# Binder design review: a LuxR C-terminal-related transcriptional regulator

The target is a LuxR C-terminal-related transcriptional regulator from Bacillales.

Target sequence: MEKKEIEKTLKDYHWMLNSIKVMRESLNDTSQNVISQYGIEASLPKGTGKNADPVFGDVIRRQKYWKRIQKYERKIKTIQDRIHLIKDDREMEVLNWILEGKSYAWIARHMGFSERHIRRIRDAIIDKMIEKPDKPSATEKSVS

Starting minibinder: SEEEEEEESNKLMTELKIDLQEKWLKFMKRRFGEDSEAVKESEKYLKKVEGYYDKGQVENIEEIEKIHNKFMAVVAKFLIESQ

A model of the two together, with the target as the first chain:
């Protein structure tokens, strides 16, 4: 895995988790979304007739959300599989806060370092994560 | 089917929560000691999430998320608020 890909995935880790949560919540409101469409159509003229079957449109929307969820889950998993490579206490704490979505400014204040020092620690983390992972998934961890 | 996709996603997200909690717990053990209150409280929540996962009871993702949030509240208590 290239350095740029790891760097981007670490940066995006927290918001990808939040995006999955939001998409999952939207998927759970299927009946509410359909009722809203029919309620609007009953009280107002139908739109320009672009979609005559709101239930079919909902199926297509749900398929797109699940495809995106799976894409984000694969990216998140690539980081999860590499976390075991980080063994230094300072690097482990910095990584843990990055994965929780804390800013470098926040982490610097919390740990008593400069932002520049936090960025240097992050670069060391990324360099170690470039190595090929051999850690199994969480499912396979139960065998250990 | 969508039901199969949802179940697979629930299982993966639960696995990721377990993995993340294990990494936090390892760090907490090194910082506070294996017999510390911090470790005892956080390990309790990890065992709860593992219980759901081992029984295949991942359909209740909202309850699993609540337990994970309680785990992270323990982390915040001992790493942020007690500083």
């Amino acid at each position: 895995m290239e350095k740029k890909e790891i760097e981007k995935t670490l940066k995006d880790y927290h918001w990808m988790l939040n995006s999955i949560k939001v998409m999952r919540e939207s998927l759970n409101d299927t009946s509410q979304n359909v009722i809203s469409q029919y309620g609007i159509e009953a009280s107002l003229p139908k739109g320009t007739g672009k979609n005559a079957d709101p239930v079919f449109g909902d199926v297509i929307r749900r398929q797109k959300y699940w495809k995106r969820i799976q894409k984000y889950e694969r990216k998140i998993k690539t980081i999860q599989d590499r976390i075991h490579l980080i063994k230094d206490d300072r690097e482990m704490e910095v990584l843990n806060w990055i994965l929780e979505g804390k800013s470098y400014a926040w982490i610097a204040r919390h740990m008593g370092f400069s932002e520049r020092h936090i960025r240097r620690i992050r670069d060391a983390i990324i360099d170690k994560m470039i190595e090929k992972p051999d850690k199994p998934s969480a499912t396979e961890k139960s065998v250990s | 089917s969508e039901e199969e996709e949802e179940e697979e996603s629930n299982k993966l997200m639960t696995e990721l929560k377990i993995d993340l909690q294990e990494k936090w717990l390892k760090f907490m053990k090194r910082r506070f000691g294996e017999d510390s209150e911090a470790v005892k409280e956080s390990e309790k929540y990890l065992k709860k999430v593992e219980g759901y996962y081992d029984k295949g009871q991942v359909e209740n993702i909202e309850e699993i998320e609540k337990i994970h949030n309680k785990f992270m509240a323990v982390v915040a208590k001992f790493l942020i608020e007690s500083q």

All structures and binding effects described here are computed predictions, and none has been measured.

## Helices 1 and 3 along the target surface

The first candidate, Glu22Asp, scores far below the starting design. Binder Glu22, on helix 1, has no stable target partner, yet with the shorter aspartate the binder cannot be placed reliably. The contacts do not explain this.

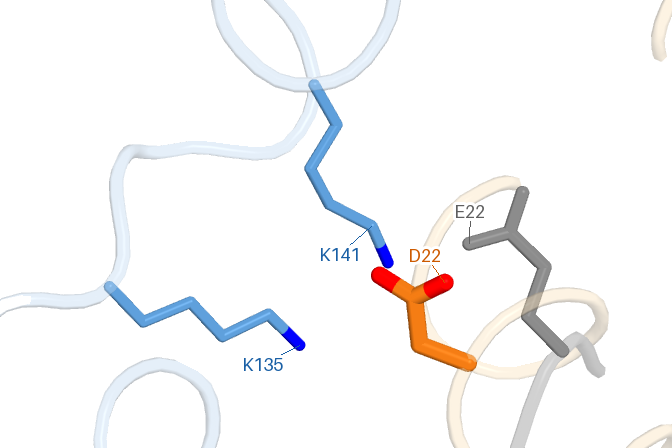
Glu22Asp, with the old side chain in gray, the new one in orange, and target Lys135 and Lys141 in blue. These views use one predicted model apiece and draw its polar contacts as dashes; some don't hold up in repeat predictions, and the text doesn't count them.

Glu65Arg, on helix 3, is predicted to weaken binding greatly. The glutamate forms a salt bridge with target Lys21, whereas the arginine variant has no dependable binding mode. Repulsion between two positive side chains is a plausible cause.

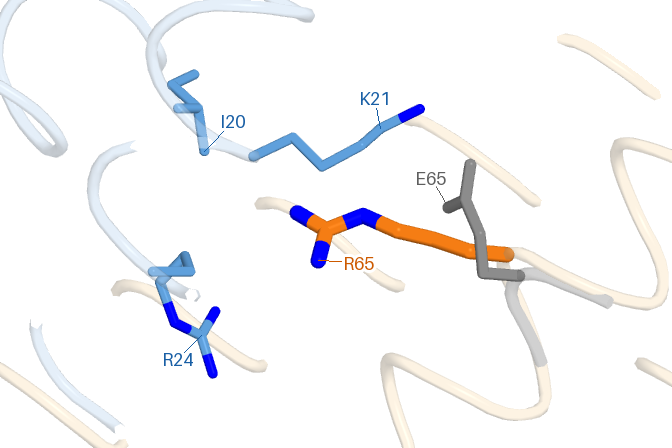
Glu65Arg beside target Ile20, Lys21 and Arg24.

Glu15Ser+Trp24Tyr, both on helix 1, is predicted to destabilize the complex severely. Binder Glu15 makes no lasting contact, while Trp24 rests against target Asn96, Trp97 and Glu100. The variant's placement is uncertain, and this candidate cannot separate the two effects.

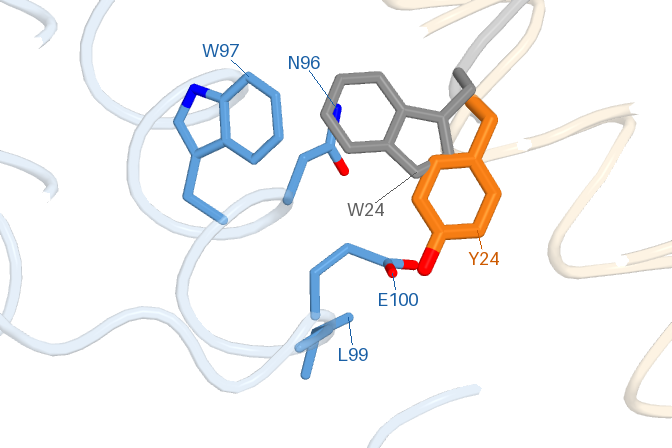
Trp24Tyr with target Asn96, Trp97, Leu99 and Glu100.

Met13Asn+Glu22Tyr scores far below the start. Binder Met13, on helix 1, lies against target Glu73, and the variant yields no convincing complex. A short, polar asparagine may fill that space poorly, but the other replacement affects position 22, which is sensitive by itself.

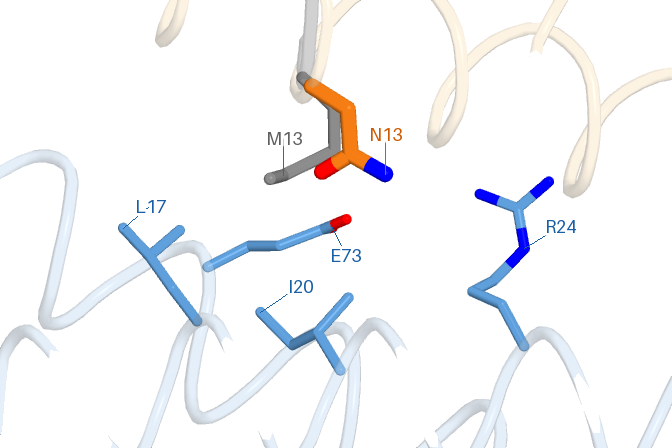
Met13Asn among target Leu17, Ile20, Arg24 and Glu73.

Lys23Ala, on helix 1, is predicted to weaken binding sharply. The lysine leans on target Ile83, and with alanine the docking becomes unreliable. Lysine's long hydrocarbon stem probably supplies packing that a methyl group cannot. The start remains the best design so far.

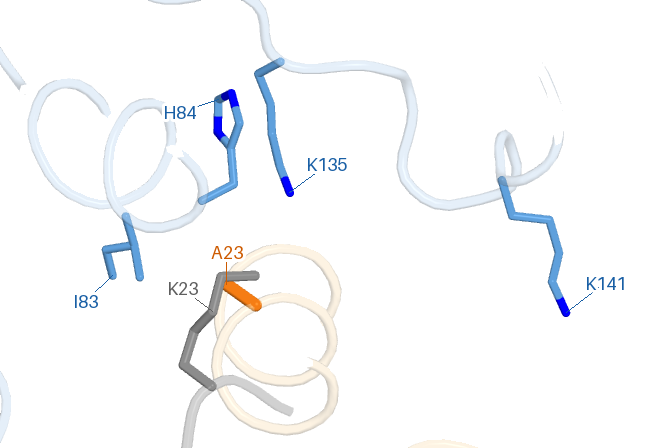
Lys23Ala near target Ile83 and His84.

## Helix 1 at target Trp66 and Gln80

Glu5Gln+Asp19Gln is predicted to strengthen binding greatly, and both replacements are carried forward. Binder position 5 still rests on target Trp66, and position 19 still hydrogen-bonds to target Gln80, while binder Leu16 loses contact with target Ile76. Removing negative charge near target acids such as Asp81 may help, as may the longer reach at position 19, but neither replacement is tested alone.

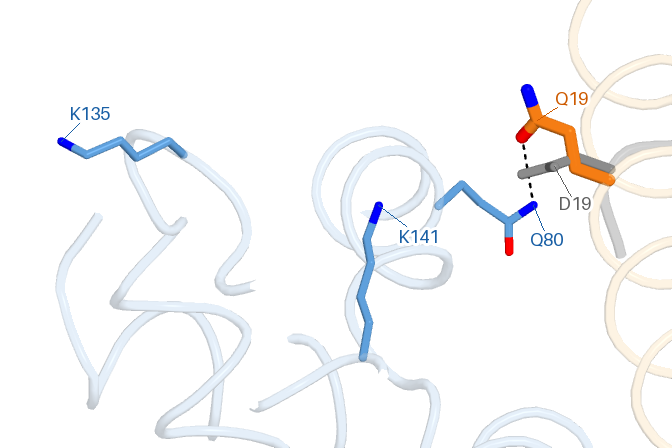
Asp19Gln with target Gln80, Lys135 and Lys141.

Leu20Lys+Phe27Lys scores far below the best design so far. Binder Leu20 only grazes target Tyr13, Gln80 and Leu99, and binder Phe27 sits against target Glu93. With both lysines, no trustworthy arrangement emerges. Partly burying a charge may be costly at either site.

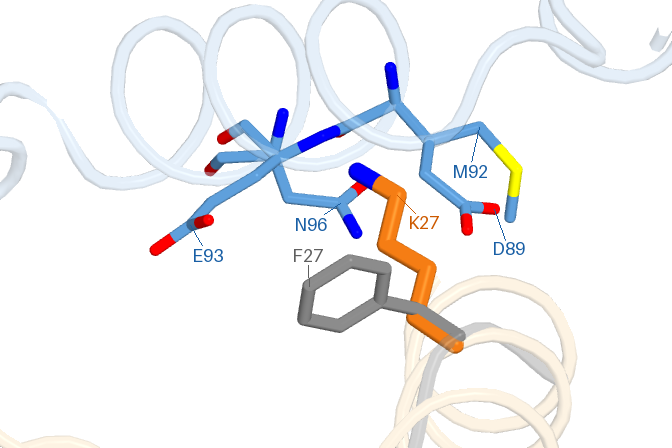
Phe27Lys facing target Asp89, Met92, Glu93 and Asn96.

Leu20Tyr is predicted to stabilize the complex and is kept. The ring settles against target Gln80, which leucine only brushed, suggesting that a broad, flat side chain fills this space better. Binder Leu16 gains contact with target Lys77, and binder Trp24 with target Met92 and Leu95. In exchange, binder Lys23 gives up its contact with Met92 and its hydrogen bonds to the target backbone at Ile83 and Ile86.

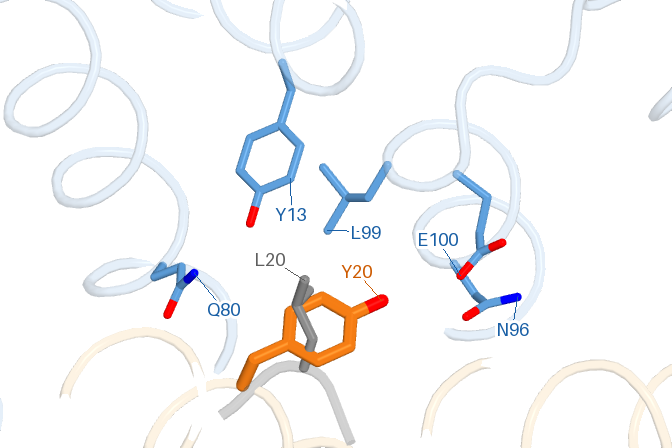
Leu20Tyr among target Tyr13, Gln80 and Leu99.

## Helix 3 and the middle of helix 1

Val74Leu, on helix 3, is predicted to destabilize the complex greatly and is dropped. Neither side chain holds a contact with the target. However, binder Trp24, Phe27 and Leu79 lose their packing against target Leu95, Met92 and Asn96, respectively, while binder Lys23 regains Met92. The larger leucine may disturb how the binder's own helices fit together.

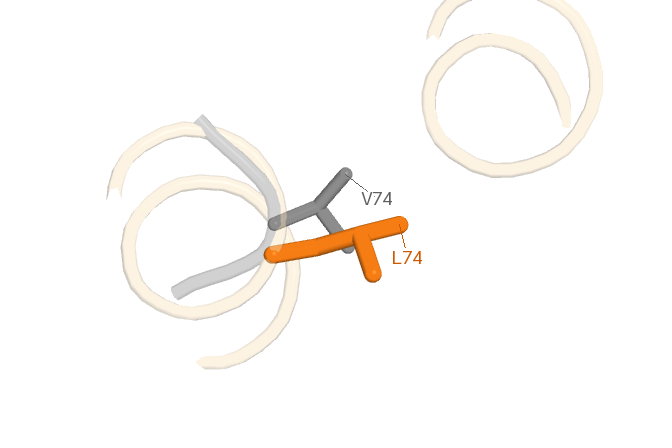
Val74Leu, with no target residue near enough to be drawn.

Gln19Val scores far below the best design so far. Binder Gln19 touches target Gln80 and Asp81 only lightly at this stage. Valine presses against Gln80, but the binder shifts: its Leu16 parts from target Lys77, and its Trp24 from target Met92 and Leu95. A short, branched, nonpolar side chain seems ill suited to this polar patch, and valine also favors helices less than glutamine does.

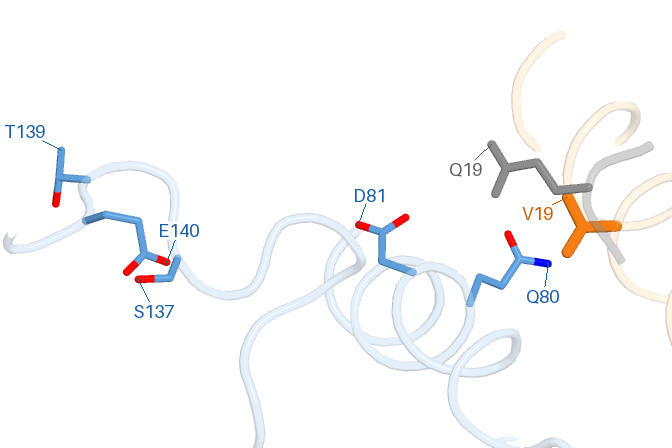
Gln19Val beside target Gln80 and Asp81.

Met72Arg, on helix 3, is predicted to strengthen binding and joins the best design so far. Methionine simply lies against target Glu100, whereas arginine forms a salt bridge with it, the likely source of the gain. Hydrogen bonds to target Gln80 also form from binder Gln19 and the backbone of binder Leu16.

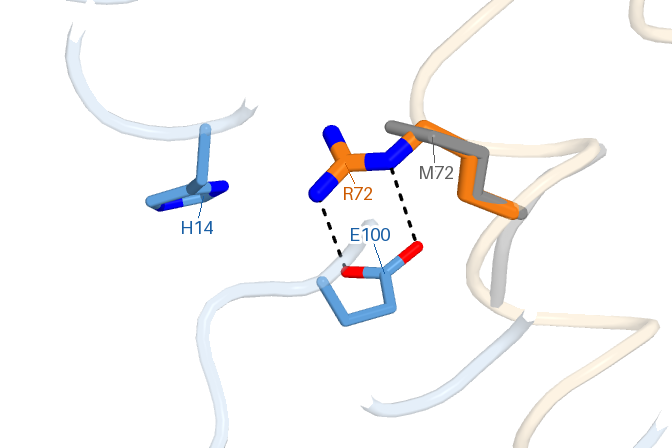
Met72Arg with target His14 and Glu100.

## The aromatic side chains of helix 1

Trp24Phe scores about level with the best design so far, so tryptophan stays. Both rings contact target Met92 and Asn96, but phenylalanine trades target Leu95 for Ile83 and Leu99. Binder Gln19 also loses its hydrogen bond to the backbone of target Gln80. This largely nonpolar patch appears to accept either ring size.

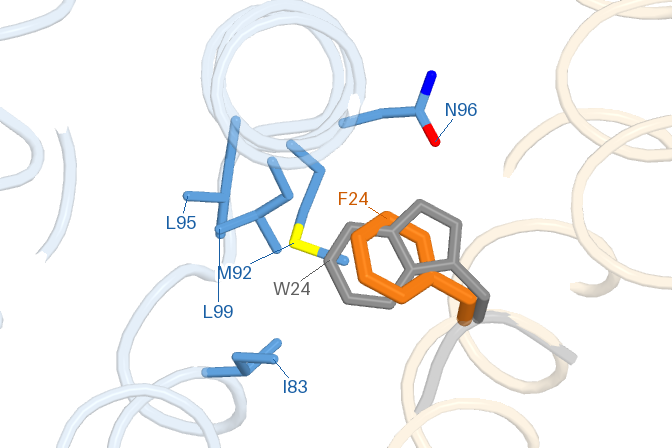
Trp24Phe among target Ile83, Met92, Leu95, Asn96 and Leu99.

Tyr20Phe is predicted to leave binding essentially unchanged and is not adopted. Phenylalanine rests on target Gln80 as tyrosine does, and binder Lys23 picks up target His84. The benefit at position 20 therefore seems to come from the ring, with little owed to the hydroxyl.

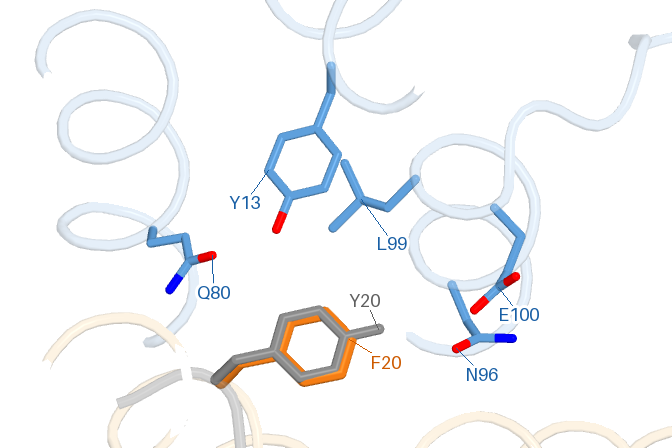
Tyr20Phe near target Tyr13, Gln80 and Leu99.

With Tyr20His+Ala76Thr, predicted stability is about the same, and neither replacement is kept. Histidine preserves the packing against target Gln80 and adds a hydrogen bond to it, but binder Leu16 and Gln19 lose theirs, perhaps cancelling the gain. On helix 3, threonine meets target Trp97 as alanine does. Binder Lys23 again reaches target His84.

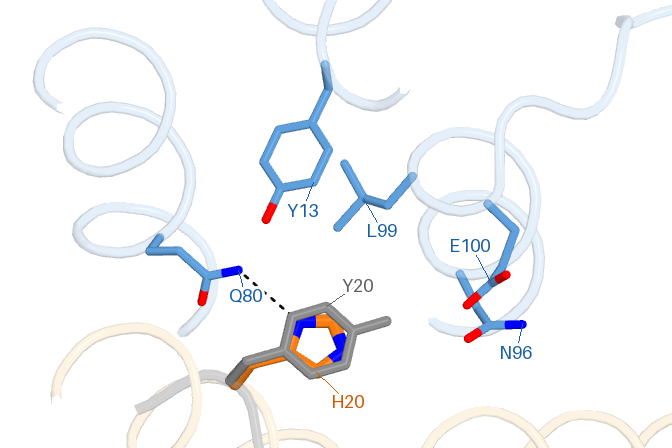
Tyr20His with target Tyr13, Gln80 and Leu99.

## The sites at target Lys21 and Met92

Glu65Ile scores on a par with the best design so far, which retains glutamate. By now binder Glu65 only skims target Lys21, and isoleucine finds no lasting partner. The acid appears dispensable here, suggesting that arginine's earlier penalty comes from its positive charge, although the surrounding design differs.

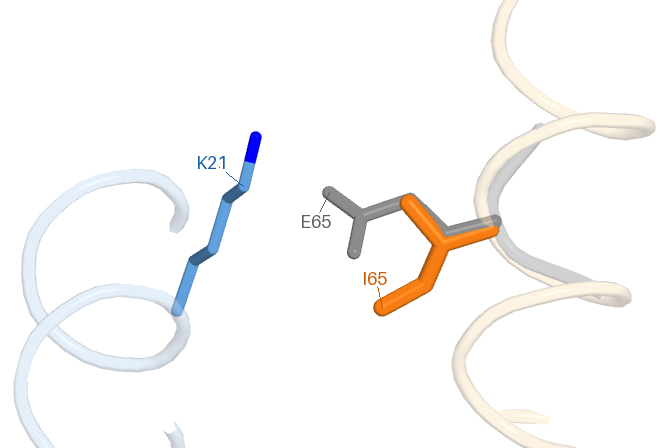
Glu65Ile beside target Lys21.

Trp24Tyr, this time alone, is predicted to make little difference to binding and is not carried forward. Tyrosine loses target Leu95 but stays against Met92 and Asn96 and adds hydrogen bonding to the backbone there. Binder Lys23 gains target His84, and binder Arg72 hydrogen-bonds to the backbone of target Leu99. The earlier drop with Glu15Ser+Trp24Tyr may thus reflect the serine, the combination or a less tolerant starting design.

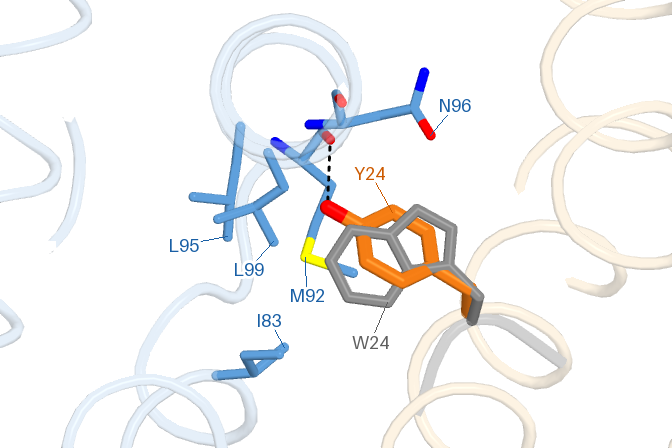
Trp24Tyr among target Ile83, Met92, Leu95, Asn96 and Leu99.

## The interface as a whole

The best design overall carries Glu5Gln+Asp19Gln+Leu20Tyr+Met72Arg and scores far above the start, with a confidently modelled interface.

Final sequence: SEEEQEEESNKLMTELKIQYQEKWLKFMKRRFGEDSEAVKESEKYLKKVEGYYDKGQVENIEEIEKIHNKFRAVVAKFLIESQ

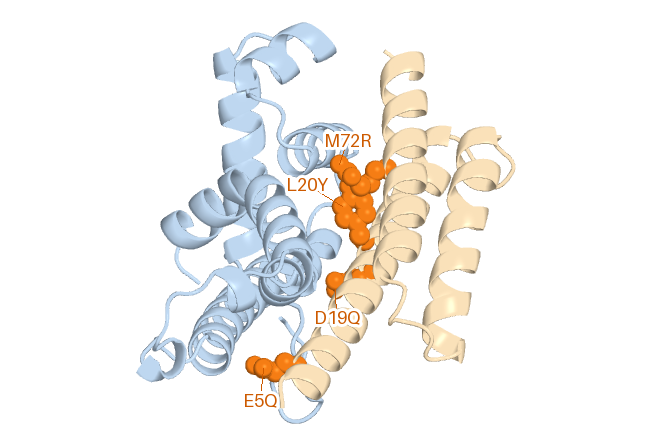
The final complex, with the target in pale blue, the binder in pale orange, and side chains that differ from the start as orange spheres.

The predictions favor a binder whose first helix carries most of the interface. At one end, binder Glu2 and Glu6 pair with target Arg62 and Arg24 and join binder Gln5 against target Trp66. At the other, binder Arg30 and Arg31 pair with target Asp89 and Glu93. On helix 3, binder Ala76, Leu79 and Ile80 cover target Trp97. Most of these positions are untested by replacement.

The clearest predicted preferences lie in the middle of the interface. Facing target Gln80, the binder does best with glutamine at 19 and an aromatic ring at 20. It favors a long side chain such as lysine at 23 against target Ile83, an aromatic ring at 24 against target Met92 and Asn96, and arginine at 72 opposite target Glu100.

The predictions argue against arginine at binder position 65, alanine at 23 and valine at 19, and against the pairs Leu20Lys+Phe27Lys and Met13Asn+Glu22Tyr. They also favor keeping binder Glu22 and Val74, where even conservative replacements score far lower although neither residue holds a steady contact with the target.